# A nanobody against a bacterial HPr protein

Let's begin with a phenylalanine, an aromatic ring in a loop between helices, flanked in sequence by an aspartate and an arginine. It belongs to our target, a bacterial HPr family phosphocarrier protein.

The target: MKAKGQFTIKNELGLHFRAAAMVVRTLADFRAKVSISNGSTVADARSVLDLMTLAAAPGTKVTVEAEGDDAREAVEALGALIDRNFAE

The starting nanobody: QVQLVESGGALVQPGGSLRLSCAASGFTSPPKLLRWYRQAPGKEREWVAGMAVRNSFPSYEDSVKGRFTISRDDARNTVYLQMNSLKPEDTAVYYCNVRTDDDYWGQGTQVTVSS

Folding the sequences together gives this model.
């Protein structure tokens, strides 16, 4: 199964170290292979260092793509995390 | 021993509503995902709705969005699927799935939407 969603980074610090760590922690509950893209760079969503290469500032639109039997749930969970500003 | 028991499947007319229940017991590892699947005659089993336990955020297959609601009652260890505005296309056996470190499945409950 493949799933995809687009979300906007809104938190003040963007996709910084703590936000990236929360992405990785959220994905611990899922098996899907997940990537996040800013349009020009694609990051492995299970790697904090990869995620930080996106340099996603507030206002950045990112695309979350997932593949696996829980791909839709993974995309929705990351969408919810992003929409609540990484619990900031 | 893990047990998942679905109930609530019935024959209903188009436009009707049903609530499916999935009673869960015997888990030694905490659930991570709560899901409903369905299998129509001659078709593969397909995902209908899911909820990540950590944040209780629901997700739905496009054709049921706005009509179906997944929920849970932790006190009863039960997962629900509220199905409104039912269509003949919703006719299927509905299966509960719970993921821990493993996947567990119920036996299914038949939903038939016909005039």
């Amino acid at each position: 199964m493949k799933a995809k969603g687009q979300f906007t980074i809104k938190n003040e610090l963007g996709l910084h170290f703590r936000a990236a760590a929360m992405v990785v922690r959220t994905l611990a509950d899922f098996r899907a292979k997940v990537s996040i893209s800013n349009g020009s760079t694609v990051a492995d969503a299970r790697s904090v260092l990869d995620l930080m290469t996106l340099a996603a500032a507030p206002g950045t639109k990112v695309t979350v793509e997932a593949e696996g039997d829980d791909a839709r749930e993974a995309v929705e969970a990351l969408g919810a995390l992003i929409d609540r500003n990484f619990a900031e | 021993q893990v047990q998942l028991v679905e109930s609530g499947g019935a024959l209903v007319q188009p436009g009707g509503s049903l609530r499916l229940s999935c009673a869960a017991s015997g888990f030694t590892s905490p659930p991570k995902l709560l899901r409903w699947y369905r299998q129509a005659p001659g078709k593969e089993r397909e995902w209908v709705a899911g909820m990540a336990v950590r944040n209780s955020f629901p997700s739905y297959e496009d054709s049921v969005k706005g009509r179906f609601t997944i929920s849970r009652d932790d006190a009863r260890n039960t997962v629900y699927l509220q199905m409104n505005s039912l269509k003949p296309e919703d006719t299927a056996v509905y299966y509960c799935n719970v993921r821990t470190d493993d996947d567990y499945w119920g036996q299914g409950t038949q939903v038939t939407v016909s005039s």

Numbering runs sequentially along each chain, not by an antibody scheme. Every structure and outcome here is computed, with nothing measured in an assay.

That phenylalanine is the target's F30. Nearby lie R31 and an acidic stretch including D69, D70, E73 and E76. All substitutions are in the binder, and each design builds on the baseline, the best so far.

## K32->I + A52->W + S59->D

K32 in CDR1 touches the target's D29. In CDR2, A52 grazes target F30 and S59 meets target E76. For binding, the combination is predicted to be very harmful, with no reliable pose. Losing a positive charge and adding a negative one may suit this acidic surface poorly, but we cannot separate the substitutions.

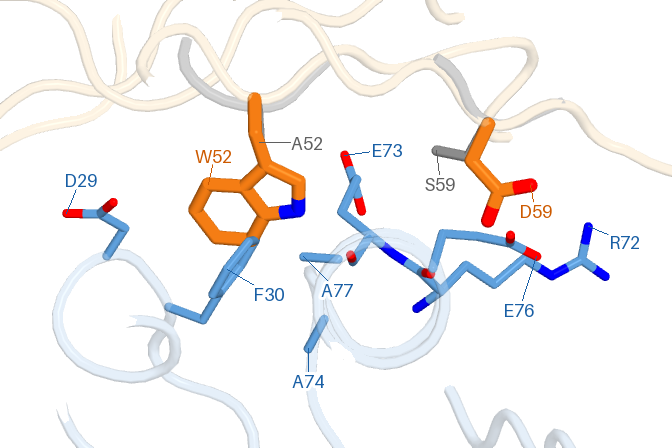
A52->W and S59->D overlaid on the baseline pose near target F30 and E76, with old side chains gray, new ones orange and target residues blue. These views use one predicted model apiece and draw its polar contacts as dashes; some don't hold up in repeat predictions, and the text doesn't count them.

## D102->E

D102 in CDR3 only brushes the target's R31. The prediction for glutamate: a probable wash. It stays just as peripheral, so the extra length seems to offer nothing.

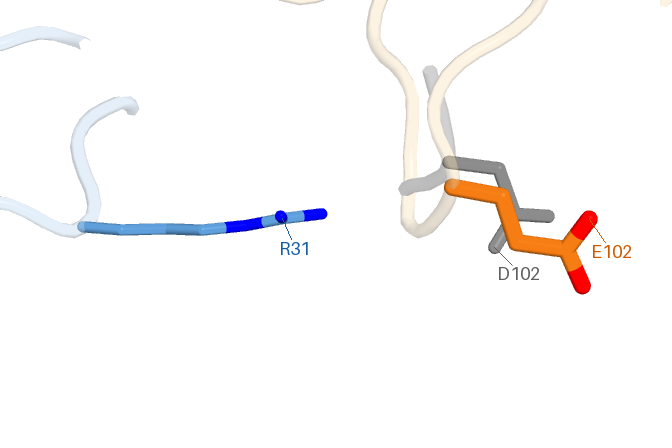
D102->E beside target R31.

## R99->Q

R99 in CDR3 forms salt bridges with the target's D69 and D70 and lies against its R31. With glutamine, the binder is expected to grip far more loosely. No convincing complex emerges. Glutamine is shorter and neutral, so those bridges probably matter more than any repulsion between the arginines.

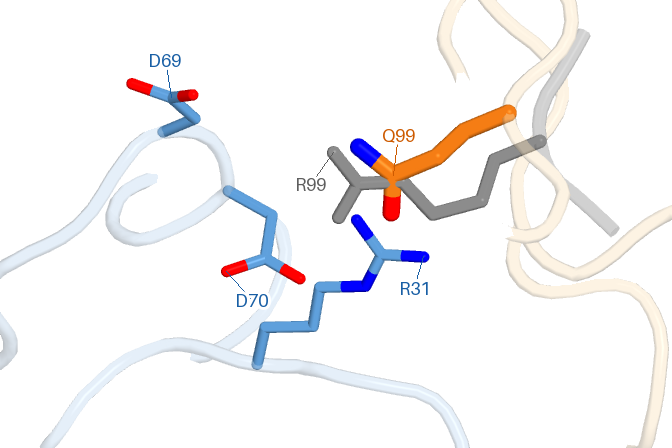
R99->Q with target R31, D69 and D70.

## L33->F

L33 in CDR1 rests against the target's F30 and D70. Once phenylalanine is in, predicted affinity is much lower. The model finds no dependable pose, perhaps because the rigid ring cannot fit where leucine does.

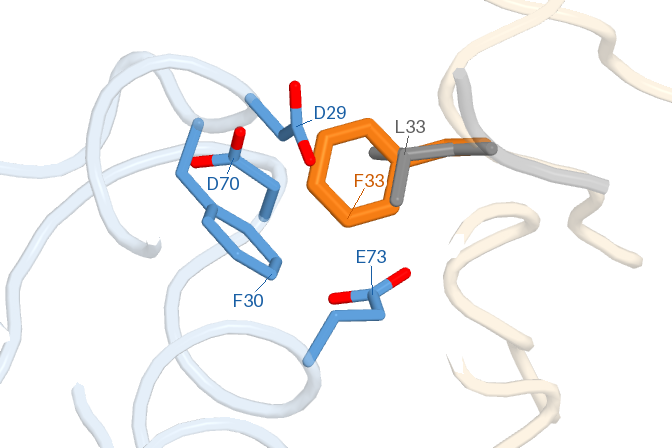
L33->F with target D29, F30, D70 and E73.

## D103->E

D103 in CDR3 pairs with the target's R31, close to the like charge of its D69. For modelled binding, the substitution is inconsequential. That salt bridge goes and L33 shifts its contacts, while R99 gains a hydrogen bond to target D29's backbone, which may compensate.

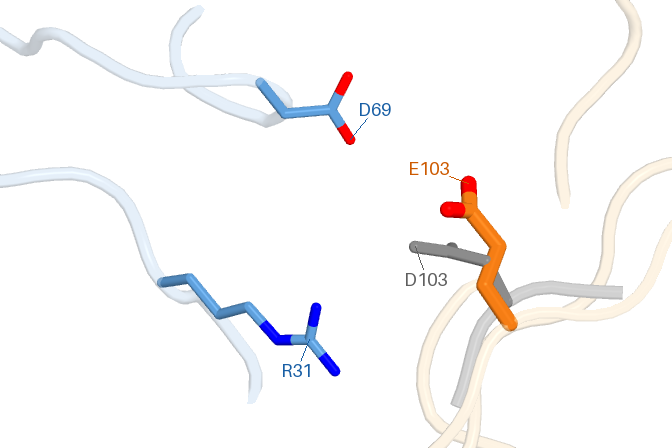
D103->E with target R31 and D69.

## S59->P

Back in CDR2, S59 touches only the target's E76. The computed verdict on proline: a probable improvement, and our new baseline. Its ring lies against target R72, E73 and E76, and binder N55 reaches target A77. Broader packing plausibly outweighs the salt bridge lost between binder R35 and target E73.

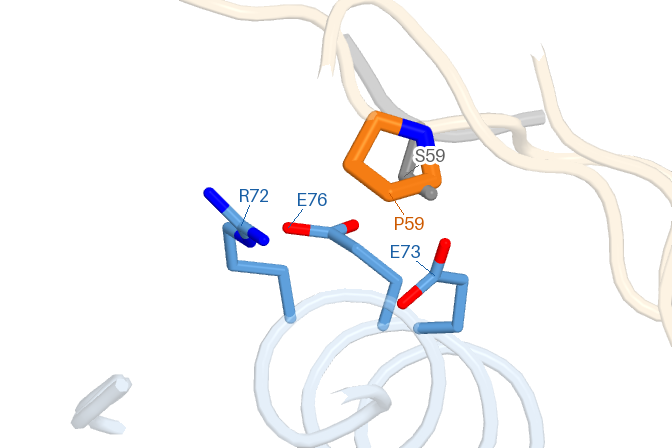
S59->P with target R72, E73 and E76.

## L33->D + R35->F + P59->F

L33 contacts the target's F30, D70 and E73. R35, also in CDR1, bridges to target D69, and P59 sits on the helix bearing E76. This binder is predicted to hold more loosely than the baseline. It docks elsewhere, with D33 hydrogen-bonding to target S47 and the new rings around target L49. Together, the substitutions may spoil the match to the acidic site.

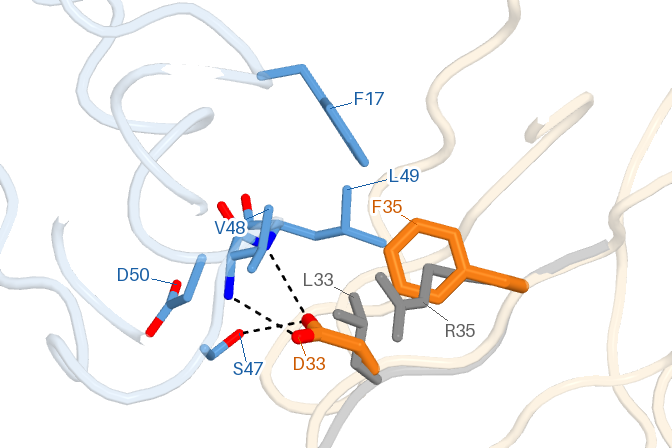
L33->D and R35->F near target F17, S47 and L49, with the earlier binder laid onto the variant's pose.

## G50->N + N55->Y + D103->W

In CDR2, G50 barely reaches the target's E73 and N55 touches its A77, while D103 pairs with target R31. With all three replaced, expected affinity drops sharply, and no credible pose remains. Each residue grows, so crowding is possible, but the culprit is unknown.

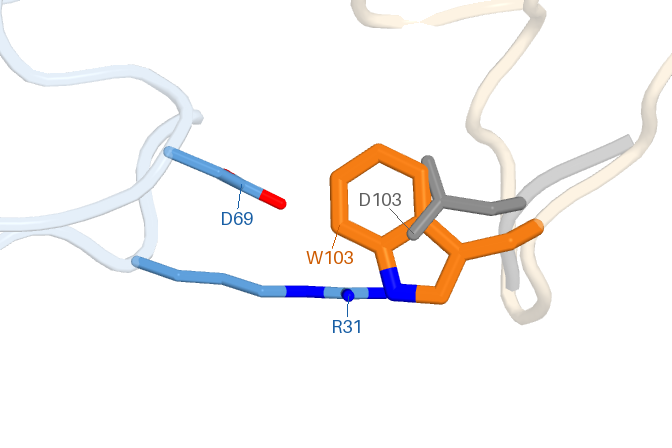
D103->W overlaid on the baseline pose near target R31 and D69.

## F57->H

F57 in CDR2 leans on the target's A80. For binding, histidine is predicted to make little difference. It leaves A80 and just skims target E76, suggesting that the original contact contributes little here.

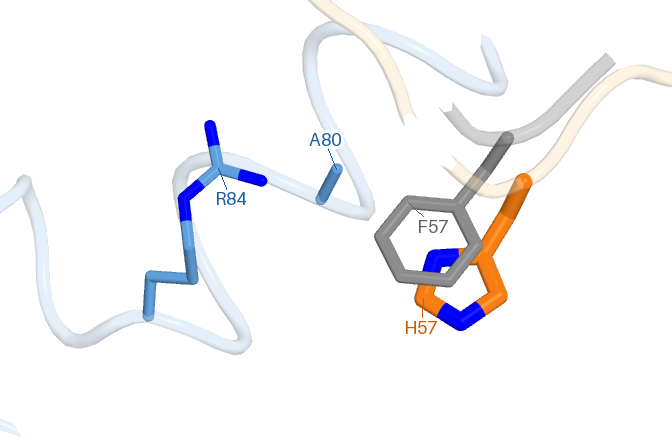
F57->H near target A80 and R84.

## A52->Y

Little A52 touches only the target's F30. Tyrosine is a probable gain in the model, and we carry it forward alongside P59. It packs against target T26, D29, F30 and A77 and hydrogen-bonds to D29. A ring with a polar tip seems well suited to this mixed patch, even though binder N55 and F57 lose some packing.

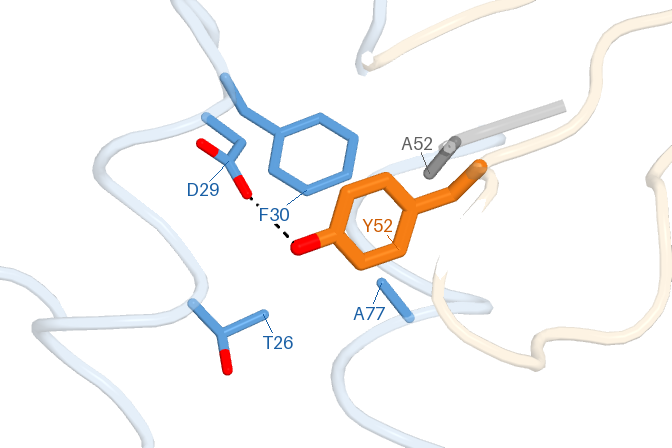
A52->Y with target T26, D29, F30 and A77.

## G50->S

G50 makes only glancing contact with the target's E73. With serine, we expect a looser grip. Serine does hydrogen-bond to E73, but the binder's framework W47 loses its own bond and packing there, and P59 loses target R72. The new bond apparently costs more than it brings.

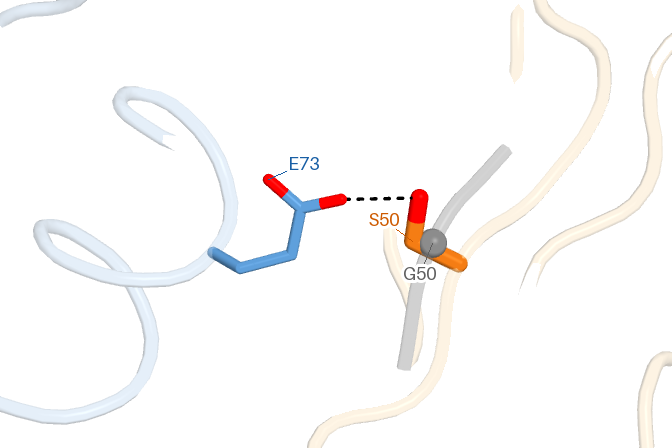
G50->S beside target E73.

## L33->V + P59->W + D102->N

L33 sits against the target's F30, D70 and E73, P59 against its R72, E73 and E76, and D102 at the fringe of its R31. Once these substitutions are in, computed affinity is far lower, without a trustworthy pose. Disturbing two packing positions could explain it, though neither change is isolated.

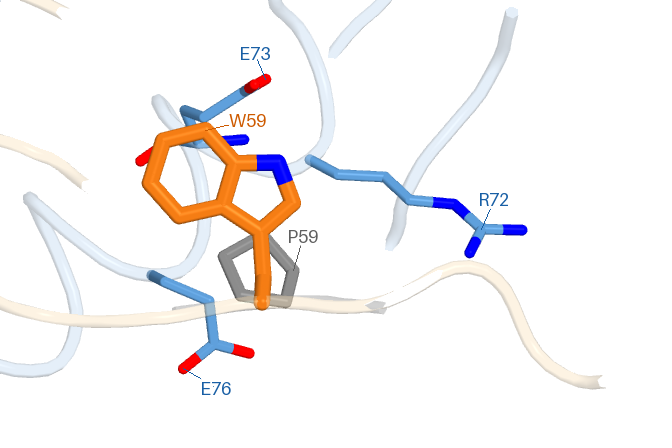
P59->W overlaid on the baseline pose near target R72, E73 and E76.

## D103->E, with Y52 and P59 present

D103 still pairs with the target's R31. For predicted binding, glutamate is again of little consequence. That bridge disappears, as does the one from R99 to target D69, while R99 gains contacts with target D70 and the D29 backbone. The charged network seems able to rearrange.

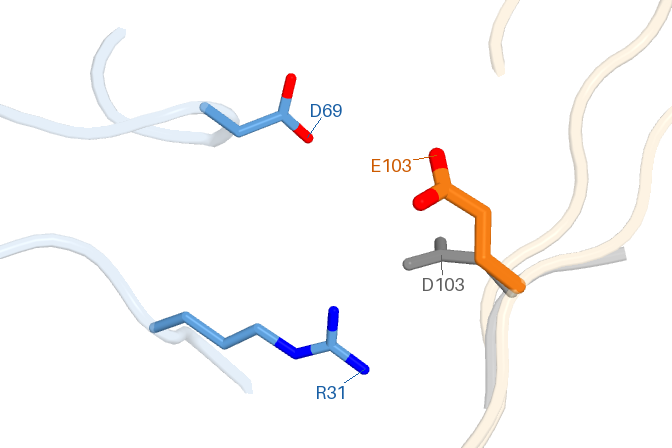
D103->E near target R31 and D69.

## L33->V + F57->H + P59->D

L33 still meets the target's F30, F57 grazes its E76, and P59 covers its R72, E73 and E76. The forecast: a probable severe impairment, with no reliable docking. Histidine alone was tolerated earlier, so suspicion falls on the shorter valine or on aspartate facing the target's glutamates.

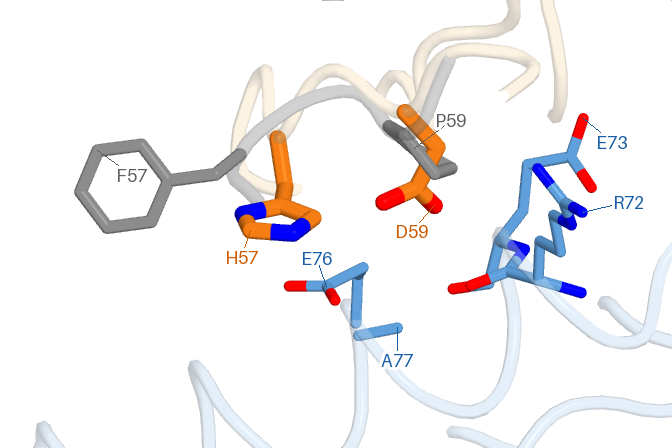
P59->D and F57->H overlaid on the baseline pose near target R72, E73, E76 and A77.

## K32->Y

K32 now forms a salt bridge with the target's D29. With tyrosine, the modelled grip is much weaker, and no pose is convincing. Both replacements tried here remove the charge, and this one stands alone, so the ion pair likely matters.

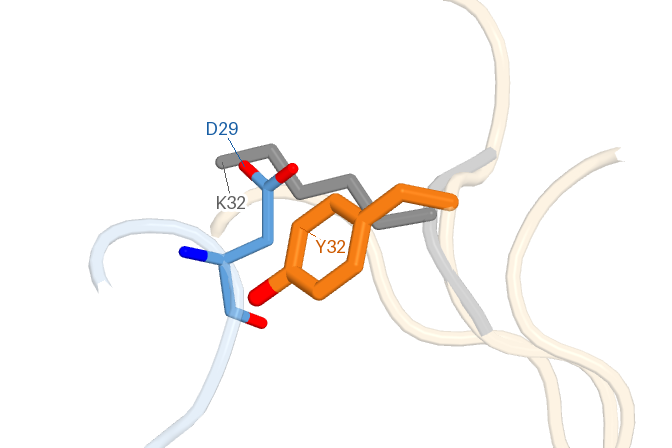
K32->Y overlaid on the baseline pose beside target D29.

## D101->R

D101 in CDR3 makes a backbone hydrogen bond to the target's R31. With arginine in place, predicted affinity is essentially unchanged. The bond survives, although K32 and L33 lose a little packing. A backbone contact presumably explains why reversing the charge matters so little.

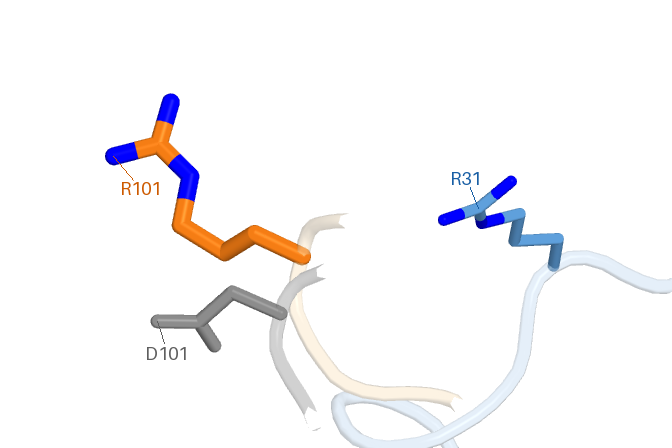
D101->R beside target R31.

## N55->W + P59->S + D101->R

N55 hardly touches the target's A80 and R84, P59 lies on its R72, E73 and E76, and D101 keeps its backbone bond to target R31. For binding, this set is predicted to be beneficial, and it becomes the baseline.

W55 spreads over target T26, A77, A80 and L81, a largely nonpolar patch suited to an indole ring. S59 keeps only target E76, binder F57 packs on target E76 and A77, and R101 retains the backbone bond. Since arginine alone was neutral and proline earlier beat serine, tryptophan is the likeliest contributor, though it is never tested alone.

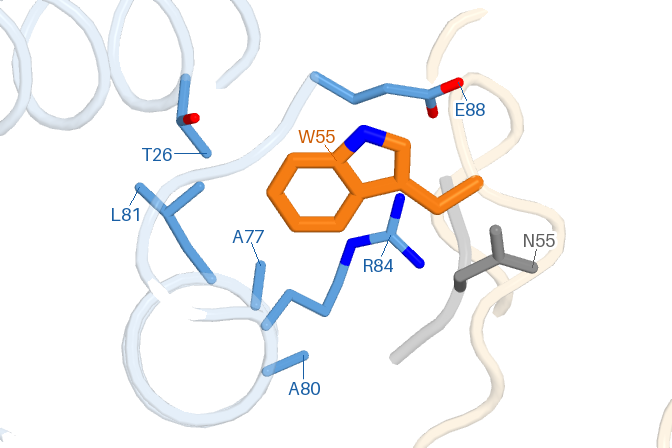
N55->W with target T26, A77, A80 and L81.

## The overall best design

This last design is the best, with a confidently modelled interface and far better predicted binding than the start. With position 59 back to serine, it carries A52->Y + N55->W + D101->R.

Its sequence: QVQLVESGGALVQPGGSLRLSCAASGFTSPPKLLRWYRQAPGKEREWVAGMYVRWSFPSYEDSVKGRFTISRDDARNTVYLQMNSLKPEDTAVYYCNVRTRDDYWGQGTQVTVSS

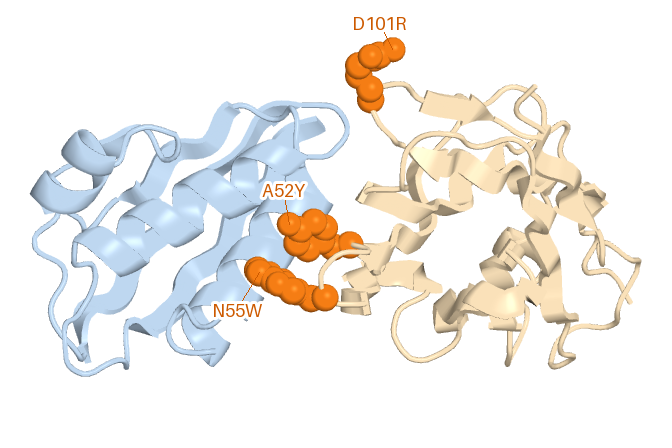
The final complex, with the target pale blue, the binder pale orange and side chains that differ from the start as orange spheres.

## What this target wants

The predictions favor positive charges facing the target's acids: binder K32 at D29, and binder R99 at D69 and D70. Binder R35 and W47 also engage target E73, though neither is varied alone.

Around the target's F30, they favor leucine at binder position 33 and tyrosine at 52, with tryptophan at 55 probably helping on the neighboring nonpolar patch. Binder position 50 does better as glycine, and 59 works as proline or serine. Binder positions 57 and 101 to 103 tolerate the single substitutions tried.

What the predictions discourage is removing the charge at binder 32 or 99, putting a ring at 33, or adding a hydrogen bond at 50 that displaces existing contacts. Bulky or acidic residues at 59 are also suspect, though we see them only in combinations.